# Fitting a nanobody to a Chromatiaceae transcriptional regulator

A lone tryptophan stands out in the site considered here, on a transcriptional regulator from Chromatiaceae. It lies on a helix among other hydrophobic residues, near a strand that mixes hydrophobic and acidic side chains.

The target, possibly a single domain of the protein: MNRTAVIRVERGRDAALSDLRARFLMAWKTGNYQGEVFVFESPKALFQVLTPERWELIECLHGVGALDAAALAAALRREGQYVDADCQALLEAGLIERDGVGRWCVPFAEIRADFALRGAA

The starting nanobody: QVQLQESGGGLVQAGGSLTLSCAVSGLILLNYIVGWFRQAPGKEREFVAAILWFVGETYYTDSVKGRFTISRDNAKNTVFLQMNSLKPEDTAVYYCAAVRFRGYGPGTNPEEYNYWGQGTQVTVSS

A model of the two together, with the target as the first chain:
Amino acid sequence: MNRTAVIRVERGRDAALSDLRARFLMAWKTGNYQGEVFVFESPKALFQVLTPERWELIECLHGVGALDAAALAAALRREGQYVDADCQALLEAGLIERDGVGRWCVPFAEIRADFALRGAA
Amino acid sequence: QVQLQESGGGLVQAGGSLTLSCAVSGLILLNYIVGWFRQAPGKEREFVAAILWFVGETYYTDSVKGRFTISRDNAKNTVFLQMNSLKPEDTAVYYCAAVRFRGYGPGTNPEEYNYWGQGTQVTVSS
Repeated sequence: MNRTAVIRVERGRDAALSDLRARFLMAWKTGNYQGEVFVFESPKALFQVLTPERWELIECLHGVGALDAAALAAALRREGQYVDADCQALLEAGLIERDGVGRWCVPFAEIRADFALRGAA
Repeated sequence: QVQLQESGGGLVQAGGSLTLSCAVSGLILLNYIVGWFRQAPGKEREFVAAILWFVGETYYTDSVKGRFTISRDNAKNTVFLQMNSLKPEDTAVYYCAAVRFRGYGPGTNPEEYNYWGQGTQVTVSS
């Protein structure tokens, strides 16, 4: 099954929640996968998790495929300790996972960032 | 570290009410489903209710629908289960559980949940 992710920034609750509510209900009632949504409470919260270096790490894994820690650090030309820290942060956010043999991987065929700055209504 | 801690269990007469609480620490619940499960003596752990944290949407097993209400307090990272019109068959250890929403429904199978509390006993006397 191809997994998909949408990154959202949702500060309000009501208006932005209607499509997420519909997505939850559709998944619930039909058993059909509706994609995963990663909600952040603000752009600041999002960018604290998704730094430029961490996004490059995601792009590397997505493009190359699953890599162990040493291979990933080598591919990024980065020090292992900093790559390990970024992987842990991304694992905690749910954006990367370990595969069945312990390699880092991006489990999503597509990741979309979909958020807006809204004026007062 | 993640902790789920249930409270509010006890002994209550049939027809009575009880409110369970589950305090969650170590998780950012925005992307999580929090659910309640129960296990009666000699039986398998069964689904009771779940809430998708961000949107507040809820789901209930049929036997508790209309009697139980799951709710949340965002500020306290706490989930509640209000249990009304209690019956002796509601007697069980009640468990709070959490799993990141994966694009599927509430997840009624206990094996889908990653984080579990220690449980709180609810006993309904006839």

All structures and outcomes below are computed predictions, and none comes from an experiment. Residues are numbered sequentially along each chain, not by an antibody scheme. CDR1, CDR2 and CDR3 are the nanobody's binding loops, and every mutation is in the binder.

## 1. Arg100Trp

With Arg100Trp in CDR3, the design scored about level with the start, which remained the current lead. Arginine had formed a salt bridge with target Glu36 and rested against Phe38, but lay near the like charge of Arg3. Tryptophan touched target Gly94 instead, while binder Ile28 and Leu29 gained packing. The gains and losses may have cancelled.

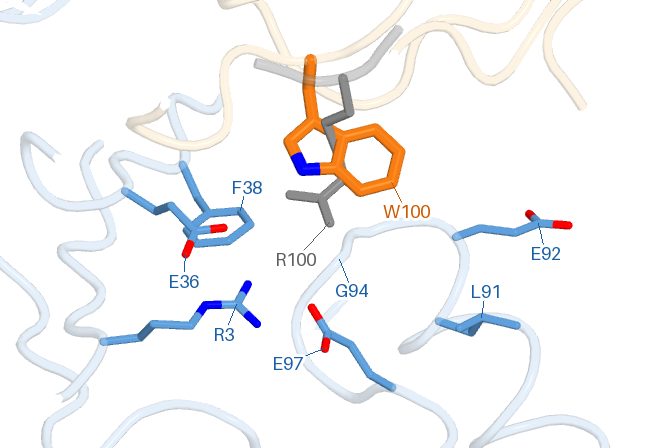
Arg100Trp, with the old side chain gray, the new one orange, and target residues including Arg3, Glu36, Phe38 and Gly94 blue. Throughout, dashed lines are the polar contacts of just the one model drawn; a bond that most other predictions lack is treated as absent in the text.

## 2. Gly103Asp

Gly103Asp in CDR3 scored far below the current lead. Glycine had made a backbone-to-backbone hydrogen bond with target Gln34, whereas the variant could not be placed reliably on the target. Glycine allows close approaches and unusual backbone angles, so adding a side chain may have disrupted this pairing.

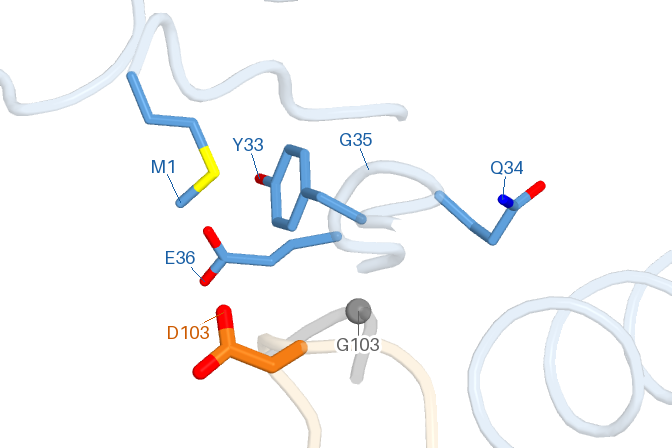
Gly103Asp, with the variant laid onto the earlier pose, near target Tyr33, Gln34, Gly35 and Glu36.

## 3. Tyr59Ser

Tyr59Ser in CDR2 made little difference and was not kept. The tyrosine ring had lain against target Trp28, which serine only grazed. Binder Phe101 now reached Trp28, and binder Tyr32 and Tyr104 gained other contacts, possibly making up for the missing ring.

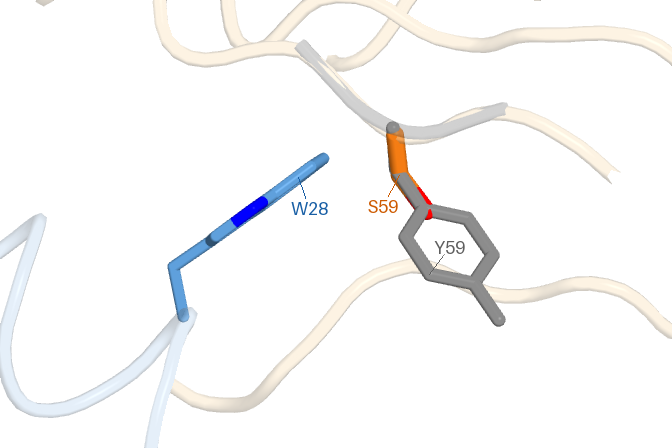
Tyr59Ser beside target Trp28, with the old binder laid onto the new pose.

## 4. Tyr59Phe

The modelled interface held steady with Tyr59Phe, and the starting design stayed in place. Phenylalanine met target Trp28 as tyrosine had, suggesting that the hydroxyl contributed little.

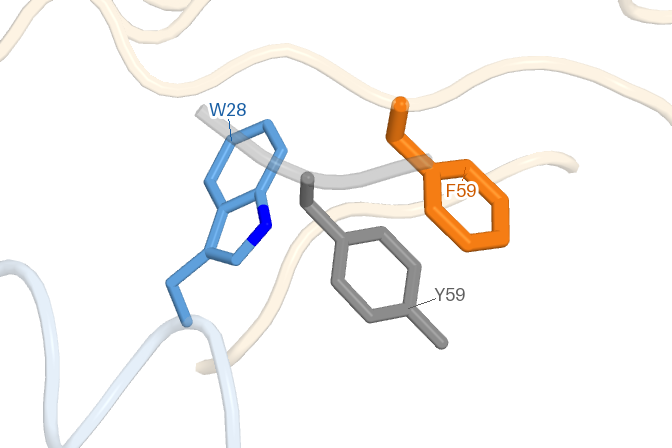
Tyr59Phe beside target Trp28.

## 5. Arg102His

Arg102His in CDR3 scored on a par with the current lead and was set aside. Arginine had formed salt bridges with target Glu36 and Glu97 while lying close to Arg3. Histidine made a hydrogen bond to Glu36, and binder Val55 lost its backbone hydrogen bond to target Arg21. Less repulsion from Arg3 may have offset the lost attractions.

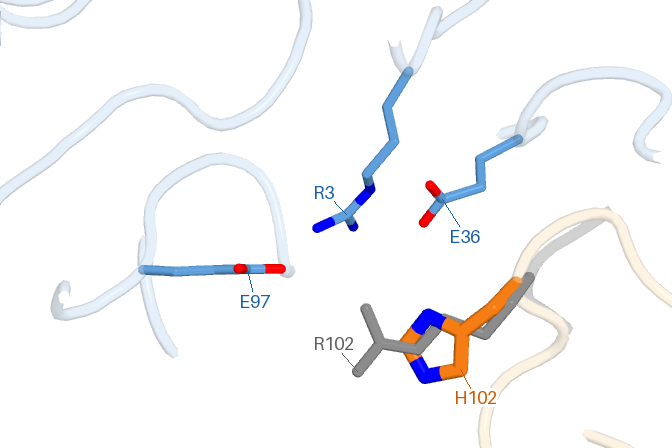
Arg102His among target Arg3, Glu36 and Glu97.

## 6. Glu57Asp and Pro106Phe

Together, Glu57Asp in CDR2 and Pro106Phe in CDR3 improved the modelled interface, and both were carried forward. Glu57 had leaned on target Leu25, whereas the shorter aspartate formed a salt bridge with Arg21. Pro106 had touched target Trp28, and phenylalanine reached Phe24 as well.

Elsewhere, binder Leu29 gained packing on target Phe38, Phe40 and Ala93, although binder Asn31 lost its hydrogen bond to target Val39. Charge pairing and aromatic contact both plausibly suit this helix, but the trial could not separate them.

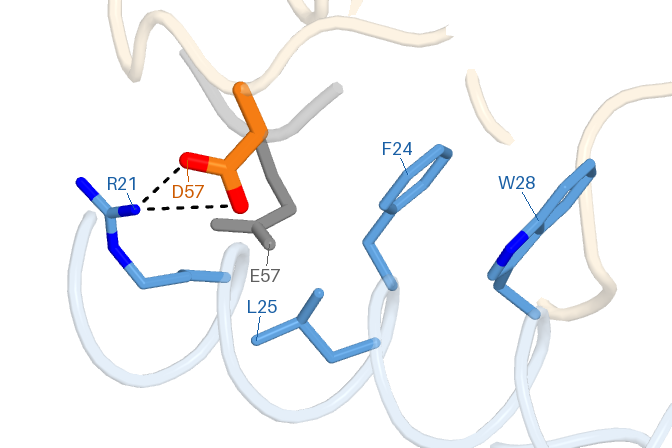
Glu57Asp with target Arg21, Phe24, Leu25 and Trp28.

## 7. Tyr115Trp

Tyr115Trp, at the end of CDR3, scored above the current lead and replaced it. Tyrosine had only brushed target Glu92, and tryptophan made no consistent target contact, so the benefit was probably indirect. Binder Asn31 regained its hydrogen bond to the backbone of target Val39, and binder Asp57 settled against Arg21. Binder Arg100 left target Arg3, Glu36 and Phe38 and bonded to the backbone of Glu92.

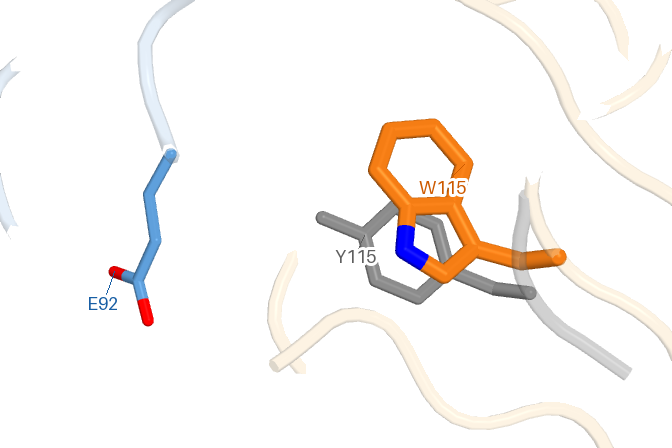
Tyr115Trp with target Glu92.

## 8. Leu30Phe

The modelled interface deteriorated sharply with Leu30Phe in CDR1. Leucine had touched target Glu10, Leu17, Val39 and Glu41, pairing its backbone with that of Val39. Phenylalanine kept all of this and added Phe40, but binder Asn31 lost its bond to target Val39, and binder Asp57 its packing on Arg21. The larger ring may have displaced its neighbours: an extra contact need not mean a better fit.

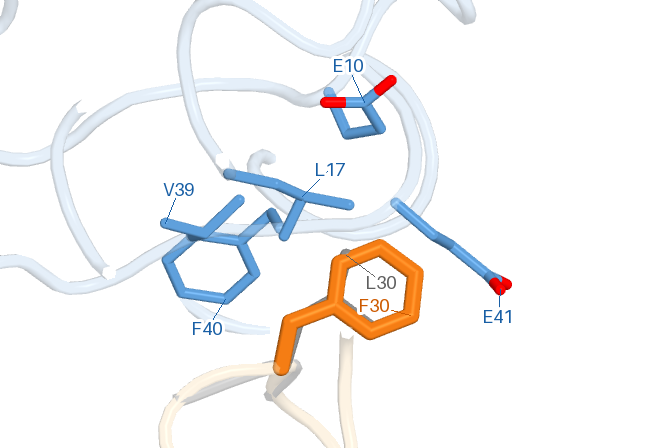
Leu30Phe with target Glu10, Leu17, Val39, Phe40 and Glu41.

## 9. Leu29Ile

Leu29Ile in CDR1 scored below the current lead. Isoleucine retained leucine's contacts with target Phe38 and Phe40 but not Ala93, and binder Tyr59 came away from target Trp28. The two side chains are equal in size, so the cost probably came from shape, since isoleucine branches closer to the backbone.

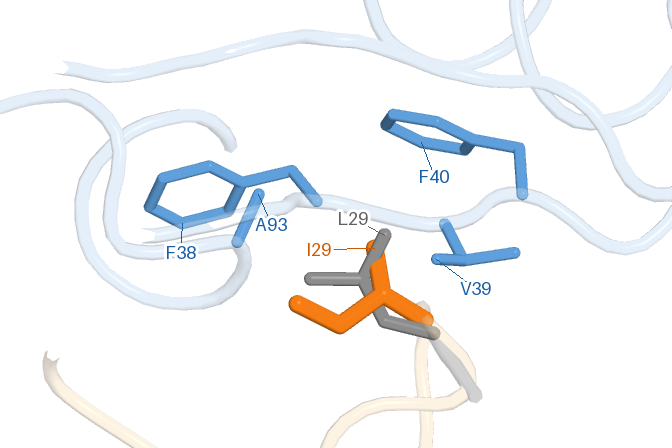
Leu29Ile with target Phe38, Val39, Phe40 and Ala93.

## 10. Leu29Phe and Phe106Pro

Combining Leu29Phe with the reversion Phe106Pro put the design far below the current lead. Phe29 kept leucine's target partners and added Val39, while Pro106 still touched target Phe24 and Trp28. Binder Arg100 shifted from target Glu92 and Ala93 back to Glu36 and Phe38. These contacts do not explain so large a drop, and this trial alone could not assign it to either mutation.

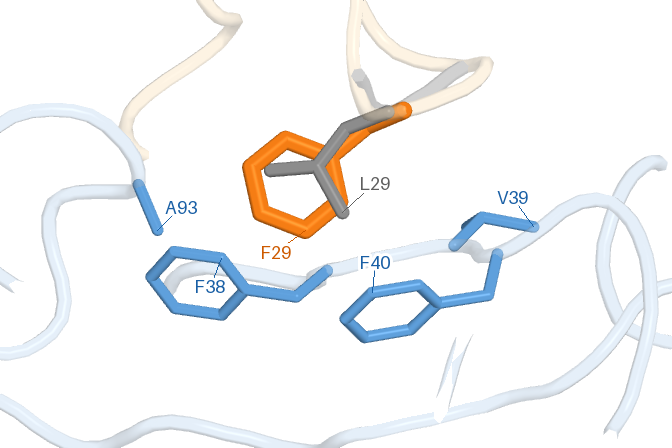
Leu29Phe with target Phe38, Val39, Phe40 and Ala93.

## 11. Asn31Leu and Arg102Tyr

With Asn31Leu in CDR1 and Arg102Tyr in CDR3, the modelled interface deteriorated. Asparagine had hydrogen-bonded to the target backbone at Val37 and Val39. Leucine lay against target Leu20 and Val39, but its side chain cannot make such bonds. Tyr102, like arginine in the current lead, only skimmed the target. Losing the amide is therefore the likelier cause, though it was not tested alone.

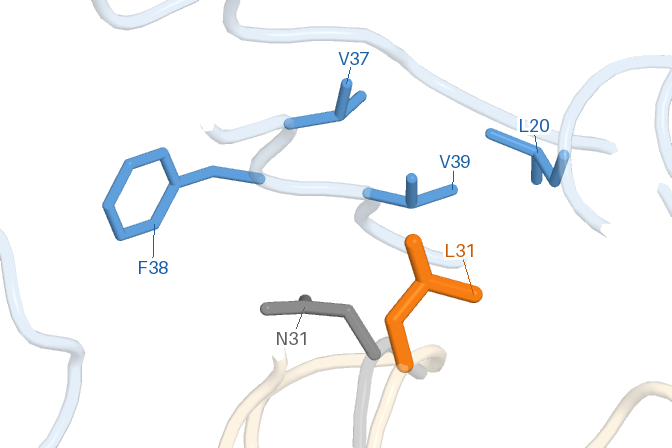
Asn31Leu with target Leu20, Val37, Phe38 and Val39.

## 12. Tyr59Arg and Arg102Glu

The pair Tyr59Arg and Arg102Glu scored far below the current lead. Tyr59 had contacted target Phe24 and Trp28, whereas arginine kept only Trp28 and added a hydrogen bond to its backbone. At binder position 102, a glancing contact gave way to a negative charge near target Glu36 and Glu97. Repulsion is a plausible cause, but CDR1 packing also shifted, and Arg59 may have contributed.

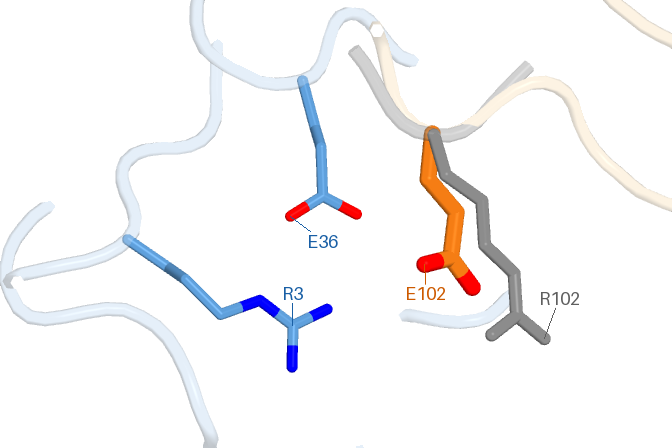
Arg102Glu with target Arg3 and Glu36.

## 13. Phe106Pro

On its own, Phe106Pro left the modelled interface about as good as before, so the current lead kept phenylalanine. Proline held on to target Trp28 and gave up Phe24 at little apparent cost. This points to Leu29Phe as the main problem in trial 10. It also suggests that Glu57Asp mattered more in trial 6, although the binder had since acquired Trp115.

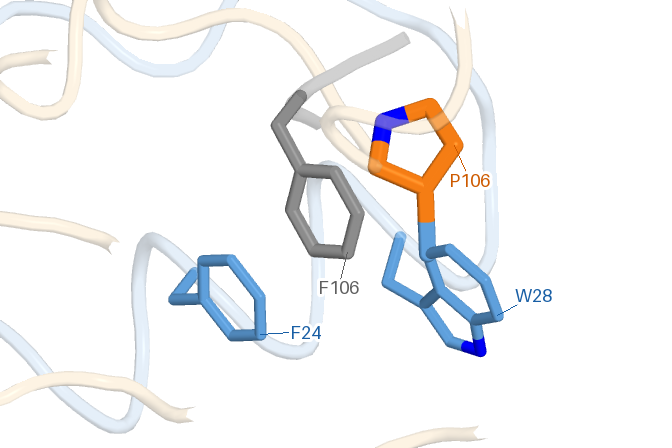
Phe106Pro with target Phe24 and Trp28.

## 14. Phe101Asp

Phe101Asp in CDR3 scored above the current lead and was carried forward. Phenylalanine had covered target Leu20, Arg23, Phe24 and Ala27, while aspartate touched only Phe24. Binder Leu29 and Asn31 both gained packing on target Val39, as CDR1 gave up contacts with Leu17, Leu20 and Ala93. Removing the ring may have let CDR1 settle against the strand, but the contacts offer no clear explanation.

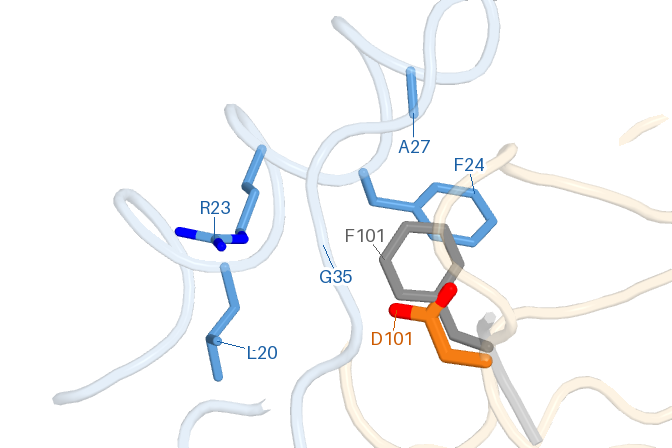
Phe101Asp with target Leu20, Arg23, Phe24 and Ala27.

## 15. Leu30Ile and Tyr104Asn

A design carrying Leu30Ile in CDR1 and Tyr104Asn in CDR3 scored below the current lead. Isoleucine preserved the backbone pairing with target Val39 but exchanged Phe40 for Glu10. Tyr104 had rested on target Asn32 and Tyr33, whereas asparagine scarcely reached Ala27 and Tyr33. Either the altered branching or the lost ring could account for the decline.

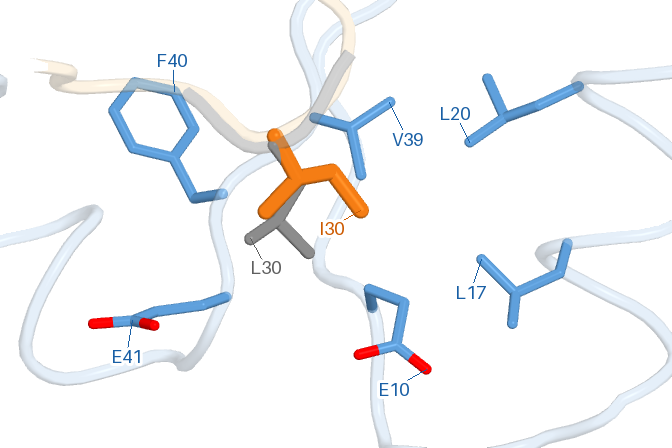
Leu30Ile with target residues including Glu10, Val39, Phe40 and Glu41.

## What this target wants from a binder

The best design came from trial 14 and carried Glu57Asp, Phe101Asp, Pro106Phe and Tyr115Trp. It scored far above the start, and its interface was predicted with confidence.

Its sequence: QVQLQESGGGLVQAGGSLTLSCAVSGLILLNYIVGWFRQAPGKEREFVAAILWFVGDTYYTDSVKGRFTISRDNAKNTVFLQMNSLKPEDTAVYYCAAVRDRGYGFGTNPEEYNWWGQGTQVTVSS

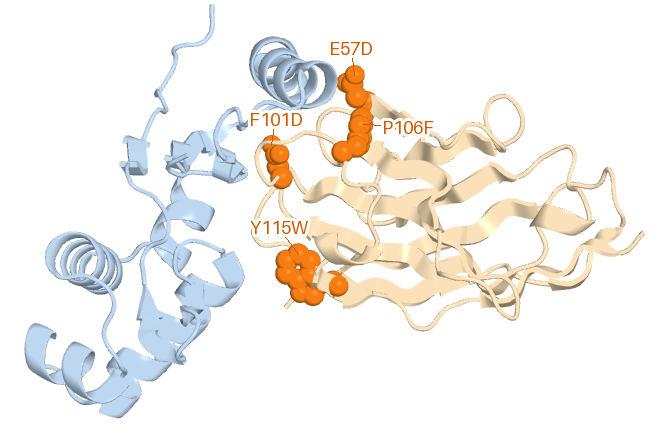
The final complex, with the target pale blue, the binder pale orange, and side chains that differ from the start as orange spheres.

Along the target strand from Val37 to Glu41, the predictions favor leucines at binder positions 29 and 30, and an asparagine at 31 that bonds to the target backbone. Every variant that altered these positions scored lower, though some carried a second mutation. Glycine is favored at binder position 103, where the backbone pairs with target Gln34.

On the helix, the favored design sets Asp57 against target Arg21 and covers the hydrophobic face with side chains including Leu52, Phe54 and Val55, which were never varied. Target Trp28 was fairly undemanding, accepting the loss of a ring at binder position 59 or 106. The predictions also prefer aspartate to phenylalanine at 101 and tryptophan to tyrosine at 115, perhaps for indirect reasons.

The changes to avoid are aromatic bulk or branching near the backbone at binder positions 29 and 30, aspartate at 103 and, less certainly, a nonpolar residue at 31 or a negative charge at 102 beside the target's glutamates.